Nanobody mutations against a RelE/ParE family toxin

A lone glutamate sits on a strand of the target, the only acidic residue in a site rich in lysines and hydrophobic side chains. The target is a RelE/ParE family toxin from a type II toxin-antitoxin system, and the binder is a nanobody. All structures and binding outcomes here are computed predictions, with none measured.

Target sequence: MSYNIEVTAYFSKQLKRLAKKFPSLKEEFATLINSLKENPTQGTNIGNNCYKIRLAISSKRKGKSGGARVITHLQVTDTKIYLLCIYDKADQANISDKELGIWLKGL

Starting nanobody: QLQLVESGGGLVQAGGSMRLSCAASGFDEFSQRGWHRQAPGKQRELVAKIFLFFTYYDDSVKGRFTISRDNTKNTVYLQMNSLKVEDTAVYYCAAYEYTGGKETLYWGQGTQVTVSS

This is the structural model for those sequences.
Amino acid sequence: MSYNIEVTAYFSKQLKRLAKKFPSLKEEFATLINSLKENPTQGTNIGNNCYKIRLAISSKRKGKSGGARVITHLQVTDTKIYLLCIYDKADQANISDKELGIWLKGL
Amino acid sequence: QLQLVESGGGLVQAGGSMRLSCAASGFDEFSQRGWHRQAPGKQRELVAKIFLFFTYYDDSVKGRFTISRDNTKNTVYLQMNSLKVEDTAVYYCAAYEYTGGKETLYWGQGTQVTVSS
């Protein structure tokens, strides 16, 4: 079953910010999108049908922080995957339960 | 400043095709763009969205409509094939921005599409 991917306006704003900083990110994001269509539950389950996915950034400086993190929400009944946020691991270690709750309520 | 302008609407027979265009200023390739439509007496509904290189379609138009984007012209298109009378509506171009802690939708003025039987 192929899932439809939806992005939030917040996600697109964050992706824009990171893609300006890391020119390769659009290509890595494209690869992630293709894999998500075939593996909608990839990443670490963080509750509420949300997953945290590691996304490598090849244009990031040598020193190899953890790349980016993408937070997804899977709606099985509608066969949709929402992309809730993306962040640089160097700037933010995790997403809080409060932030996650806010994003889910905005769906 | 921020502006969306639709064009390409008109009258077409059922089974026919039509292409809508939405030229934009003040938005860039990272702005999610889309088409909505509003039939007489009905609420405005989402038809299609595009973000970078992937697309979403409402089930009522899947396989018949194609959304595409030309970033060099900052223009989004809606190719409508196998048109039905039920597709008759005013079609609005939209852009989706995150401002002030929430999603803000920007709209064009709309273009009428009328499908005759």

Numbering runs sequentially along each chain, without an antibody scheme. In the starting model, that glutamate, target E6, forms a salt bridge with binder K49. In CDR1, binder F30 lies against target L15, K16, A19 and K26, while binder D28 and E29 pair with those two lysines. Binder residues F51 to F54 in CDR2 cover a largely hydrophobic patch around target F29, and Y98 and E103 in CDR3 reach target A9. Each candidate is made from and compared with the working design, the best so far.

The Q32P variant shows greatly reduced predicted binding. Binder Q32 in CDR1 only grazes target V7, yet with proline the model finds no reliable placement for the nanobody. So small a contact hardly explains the loss; proline may instead distort the local backbone.

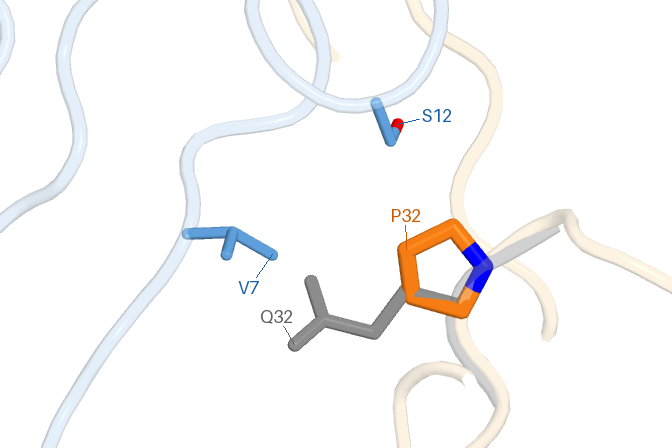
Q32P laid onto the earlier pose near target V7 and S12, with the old side chain gray, the new one orange and target residues blue. Only one of the repeated predictions is pictured each time, with dashes for its possible hydrogen bonds; the description keeps to bonds found in a majority of the models.

For the binder carrying Y96K, predicted association is favored over the working design. The CDR3 tyrosine has no lasting target contact, whereas lysine forms a salt bridge with target E6 and a hydrogen bond to the V7 backbone. Binder E103 also gains a bond to the target A9 backbone, though binder F53 leaves target F29 and binder F54 leaves V7. A second positive charge beside the glutamate plausibly outweighs those losses. Y96K is carried forward.

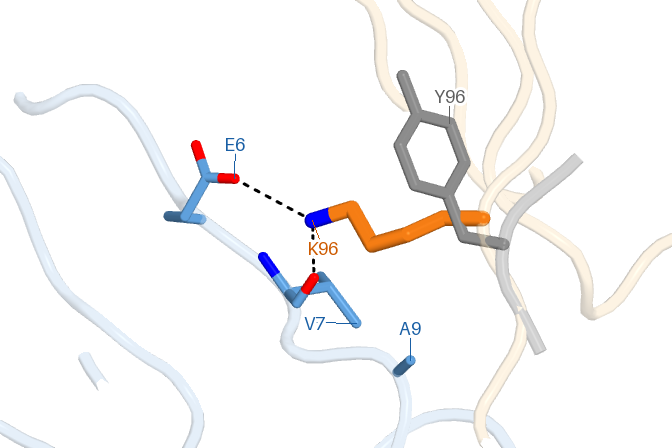
Y96K with target E6, V7 and A9.

Given T99E, the model expects essentially unaltered binding. Neither threonine nor glutamate at this CDR3 position keeps contact with the target, so the added charge appears to have no partner. The working design retains T99.

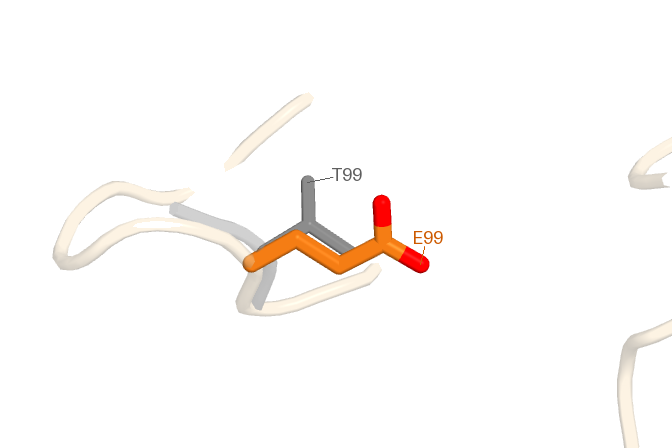
T99E, with no target residue close enough to draw.

The F30I candidate is predicted to underperform the working design by a wide margin. The CDR1 phenylalanine spans target L15, K16, A19 and K26, but isoleucine reaches only S12 and K16. Binder D28 also stops packing against target K16, and binder E29 loses its salt bridge to K26. The broad ring may hold this stretch of the loop in place.

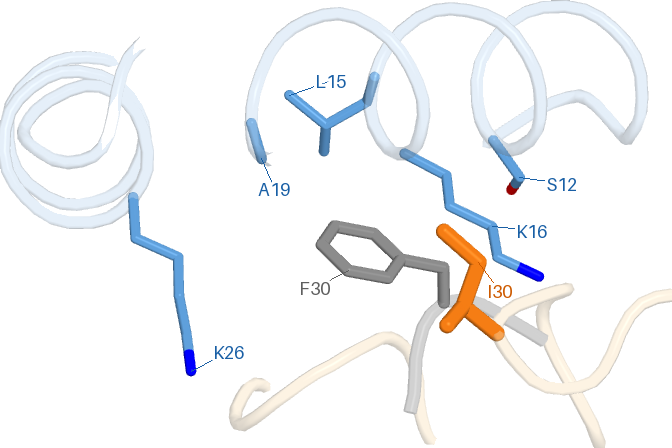
F30I with target S12, L15, K16, A19 and K26.

With F30S, predicted binding suffers. Serine likewise touches only target S12 and K16, and binder E29 switches its salt bridge from target K26 to K16. That replacement pairing might explain why the loss is milder than with isoleucine, but neither residue covers the surface that the ring does. F30 stays.

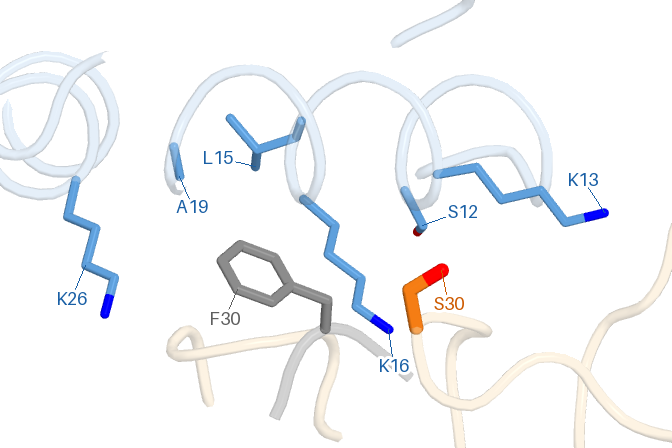
F30S with target S12, K13, L15, K16, A19 and K26.

The variant combining L52W and K96V shows much weaker predicted binding, with no dependable bound arrangement. Binder L52 in CDR2 normally rests on target F29, where tryptophan may be too bulky. Valine at binder position 96 cannot keep the salt bridge to target E6. Either mutation, or both, could be responsible.

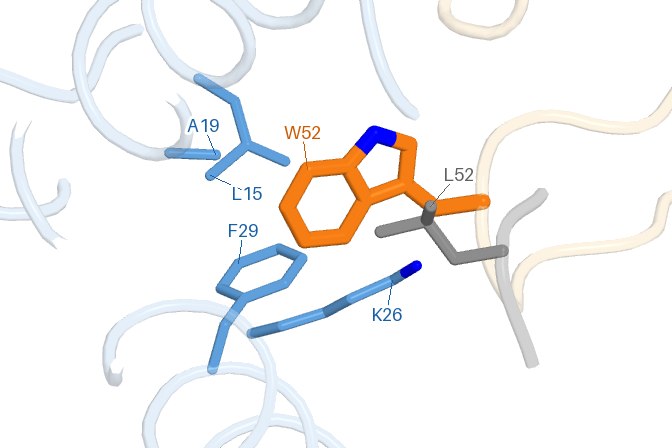
L52W with target L15, A19, K26 and F29.

For the binder carrying F30W and E97V, modelled association is more favorable than for the working design. Tryptophan covers the same target residues as phenylalanine, L15, K16, A19 and K26, with a larger ring system. Position 97 in CDR3 only brushes target A9 before and after. Binder Q32 gains hydrogen bonds to target E6 and the V7 backbone, and binder K49 gains one to N4, while binder K96 loses its bond to V7. Fuller aromatic packing is a plausible cause, but neither mutation is tested alone. Both are carried forward.

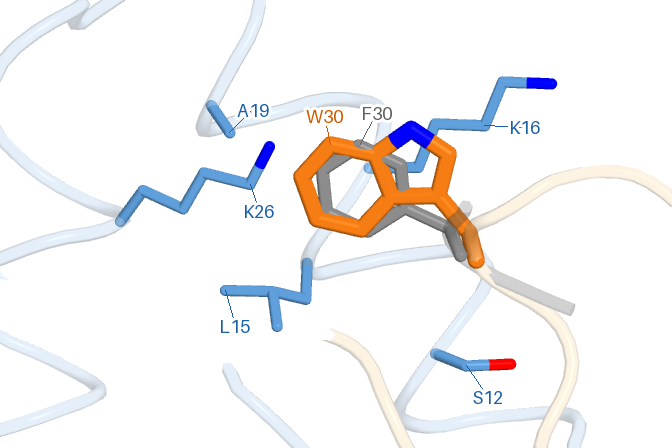
F30W with target S12, L15, K16, A19 and K26.

Given R33M, the model expects diminished binding. Neither side chain at this CDR1 position holds a target contact, although binder K96 stops packing against target E6. The effect may be indirect, and the contacts do not settle it.

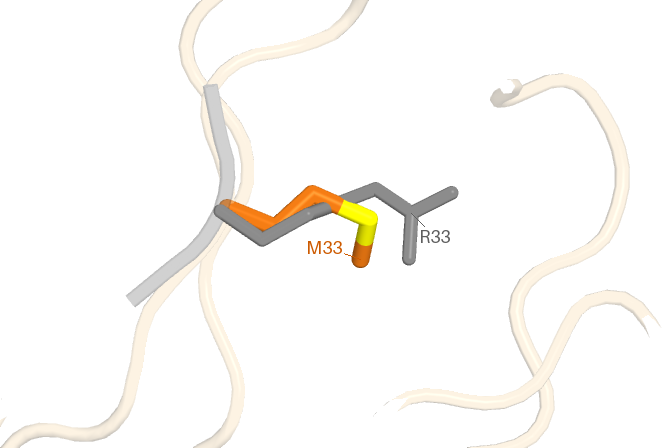
R33M, with no target residue near enough to show.

The F51V candidate falls far below the working design in predicted binding. The CDR2 phenylalanine links target V7 on the strand with S12, L15 and F29 on the helices, whereas valine reaches only I5 and V7. Binder L52 shifts toward target F11 and S12, and binder E29 trades target K26 for K16. Valine seems too small to span strand and helices, leaving its neighbors to rearrange.

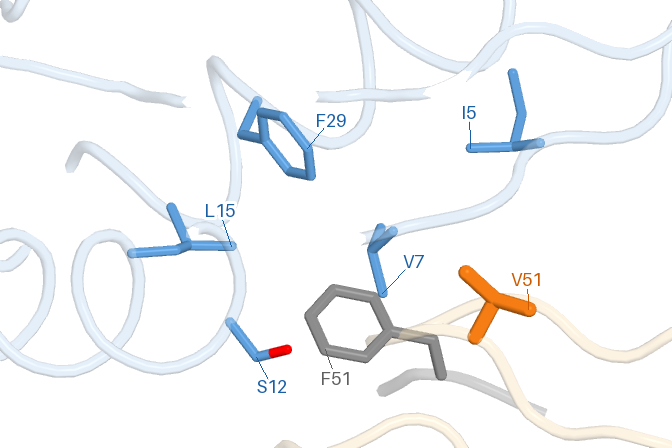
F51V with target I5, V7, S12, L15 and F29.

With F53Y and K102T together, predicted binding declines. The ring at binder position 53 moves from target K26 to A30, and shortening binder K102 in CDR3 removes its contact with target G106. Binder Q32 also loses its hydrogen bond to target E6, and binder K96 its packing against E6 and A9. The cost cannot be assigned to either mutation alone.

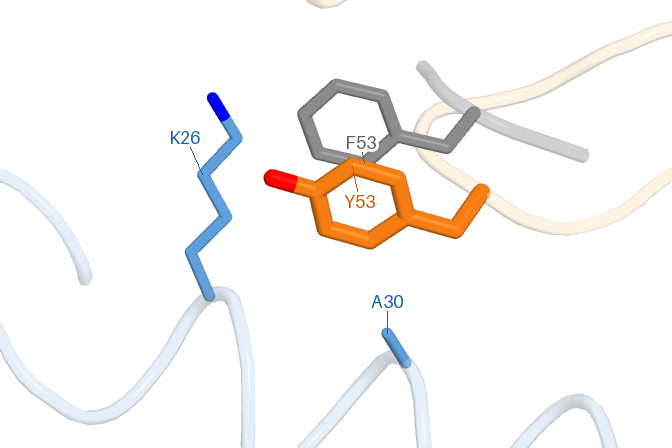
F53Y with target K26 and A30.

The K49L variant shows sharply reduced binding in the model, which cannot place it with confidence. Binder K49 in CDR2 hydrogen bonds to target N4 and the I5 backbone and forms a salt bridge with E6. Leucine can make none of these bonds, which suggests that this stretch of strand needs a polar, positively charged partner.

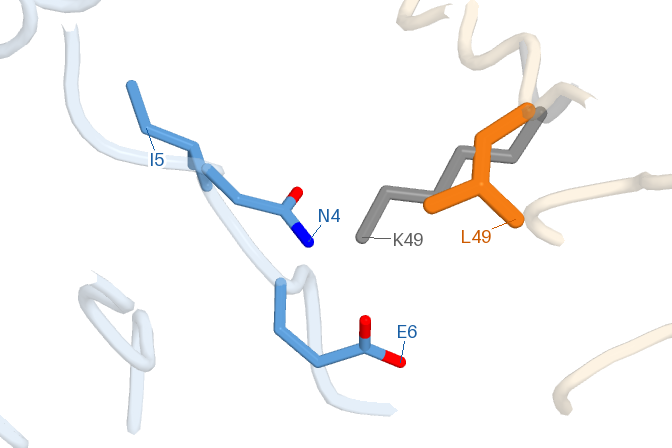
K49L laid onto the earlier pose, with target N4, I5 and E6.

For the binder carrying W30T and G101D, predicted association is strongly disfavored, and no convincing complex emerges. Threonine removes the ring that covers target L15, K16, A19 and K26, while aspartate adds bulk and charge where CDR3 skims target G106. The result fits the earlier losses at position 30, though G101D may contribute.

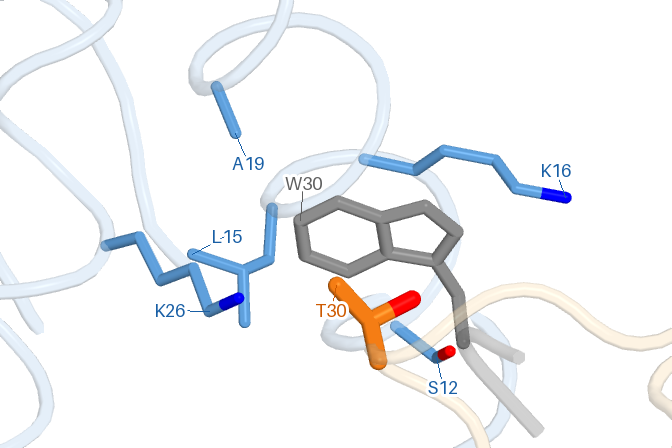
W30T with target S12, L15, K16, A19 and K26.

Given Q32N and F51Y, the model expects greatly diminished binding and offers no trustworthy pose. Asparagine may be too short to keep the glutamine's hydrogen bonds to target E6 and the V7 backbone. Tyrosine brings a hydroxyl into the mostly nonpolar surroundings of target V7, L15 and F29. The two effects cannot be separated.

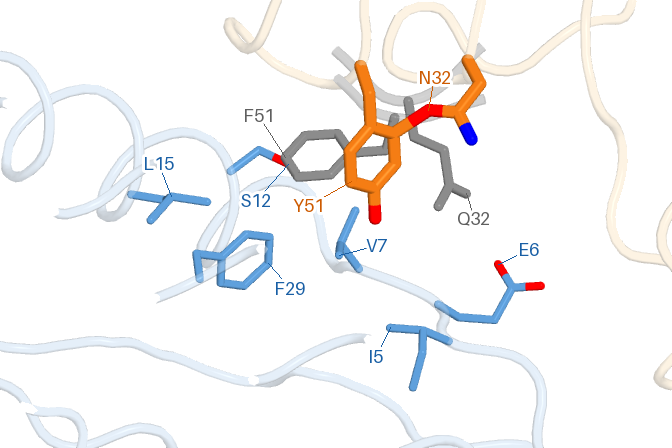
F51Y and Q32N with target I5, E6, V7, S12, L15 and F29.

The E103T candidate is predicted to trail the working design badly. Binder E103 in CDR3 hydrogen bonds to the backbone of target A9 and Y10, and its own backbone bonds to that of target G106. Threonine keeps the packing against T8 and A9 and the bond to A9, but loses the other bonds. Binder Q32 also loses its bonds to the target strand. Glutamate's reach and charge probably suit the exposed backbone amides at the start of the helix.

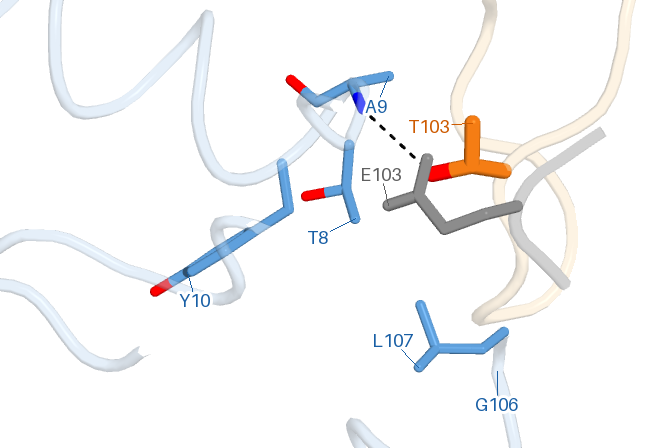
E103T with target T8, A9, Y10, G106 and L107.

With Q32I, predicted binding suffers heavily. Isoleucine lies against target V7, T8 and A9 but cannot make the glutamine's hydrogen bonds to E6 and the V7 backbone. Binder K49 loses its bonds to target N4 and I5, and binder F51 leaves F29. Binder Y98 gains packing against target A9, Y10 and K13, which apparently does not compensate.

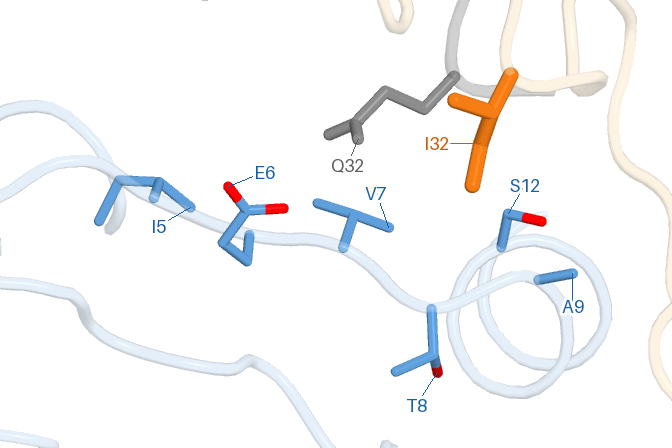
Q32I with target I5, E6, V7, T8, A9 and S12.

The variant with D28R and F54I shows far weaker predicted binding, and its placement is uncertain. Arginine puts a positive charge where binder D28 pairs with target K16, and isoleucine removes the CDR2 ring that rests on target F29, A30 and I33. Repulsion and lost packing are both plausible causes.

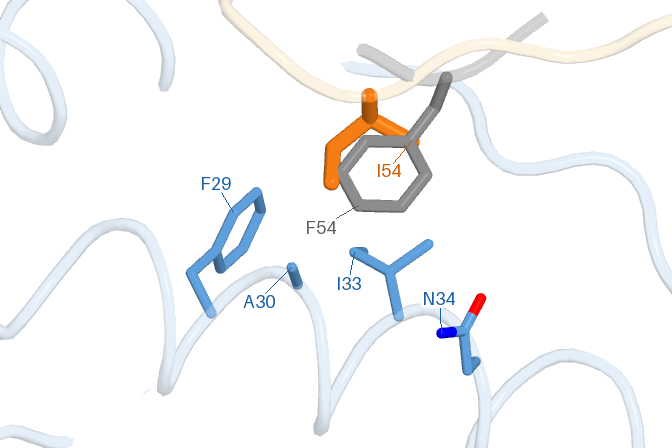
F54I with target F29, A30, I33 and N34.

For the binder carrying F54Y, predicted association is favored over the working design. The ring keeps target I33 but exchanges F29 and A30 for I5 and K37, and the tyrosine hydrogen bonds to the I5 backbone. Binder Q32 also gains packing against target V7. The hydroxyl seems to add an anchor on the strand while the ring still covers hydrophobic surface. F54Y is kept.

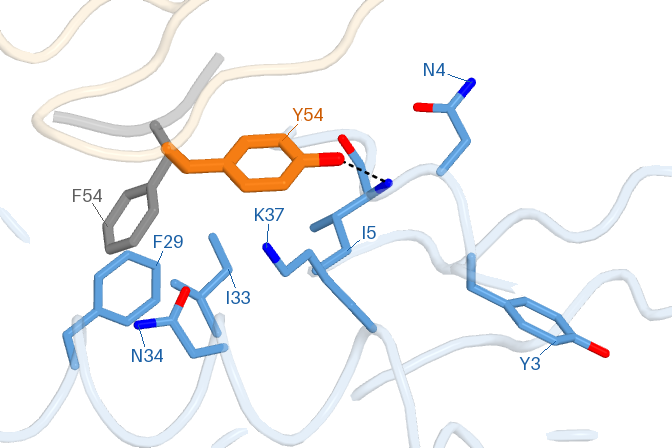
F54Y with target Y3, N4, I5, F29, I33, N34 and K37.

The best design overall carries F30W, F54Y, Y96K and E97V. Its predicted binding is far better than that of the starting nanobody, and its interface is modelled with confidence.

Final nanobody: QLQLVESGGGLVQAGGSMRLSCAASGFDEWSQRGWHRQAPGKQRELVAKIFLFYTYYDDSVKGRFTISRDNTKNTVYLQMNSLKVEDTAVYYCAAKVYTGGKETLYWGQGTQVTVSS

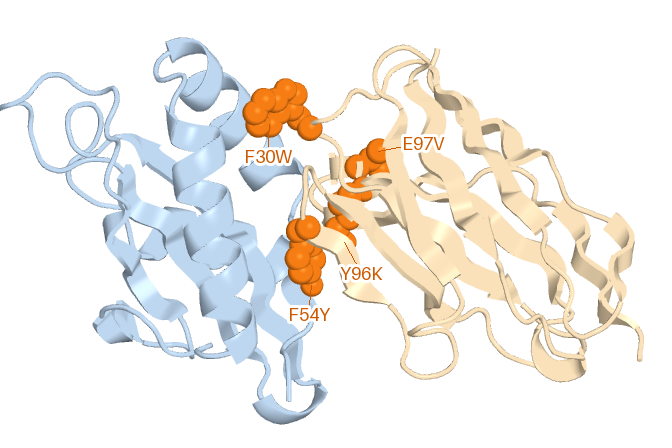
The whole final complex, with the target pale blue, the binder pale orange and side chains that differ from the start as orange spheres.

The predictions favor a binder that meets the target strand around E6 with polar partners: lysines at binder positions 49 and 96 for salt bridges, glutamine at 32 for hydrogen bonds, and tyrosine at 54 to reach the backbone of target I5. They favor a large aromatic residue at binder position 30 across target L15, K16, A19 and K26, phenylalanine at 51 between strand and helices, and glutamate at 103 facing the backbone of target A9 and Y10. Binder D28 and E29 complement target K16 and K26, although neither is tested alone.

The changes to avoid, by these predictions, are nonaromatic residues at binder positions 30 and 51, nonpolar replacements for the polar groups facing the strand, proline at 32 and a shorter side chain at 103. Positions without a target contact also deserve care, since T99E is tolerated in the model but R33M is not.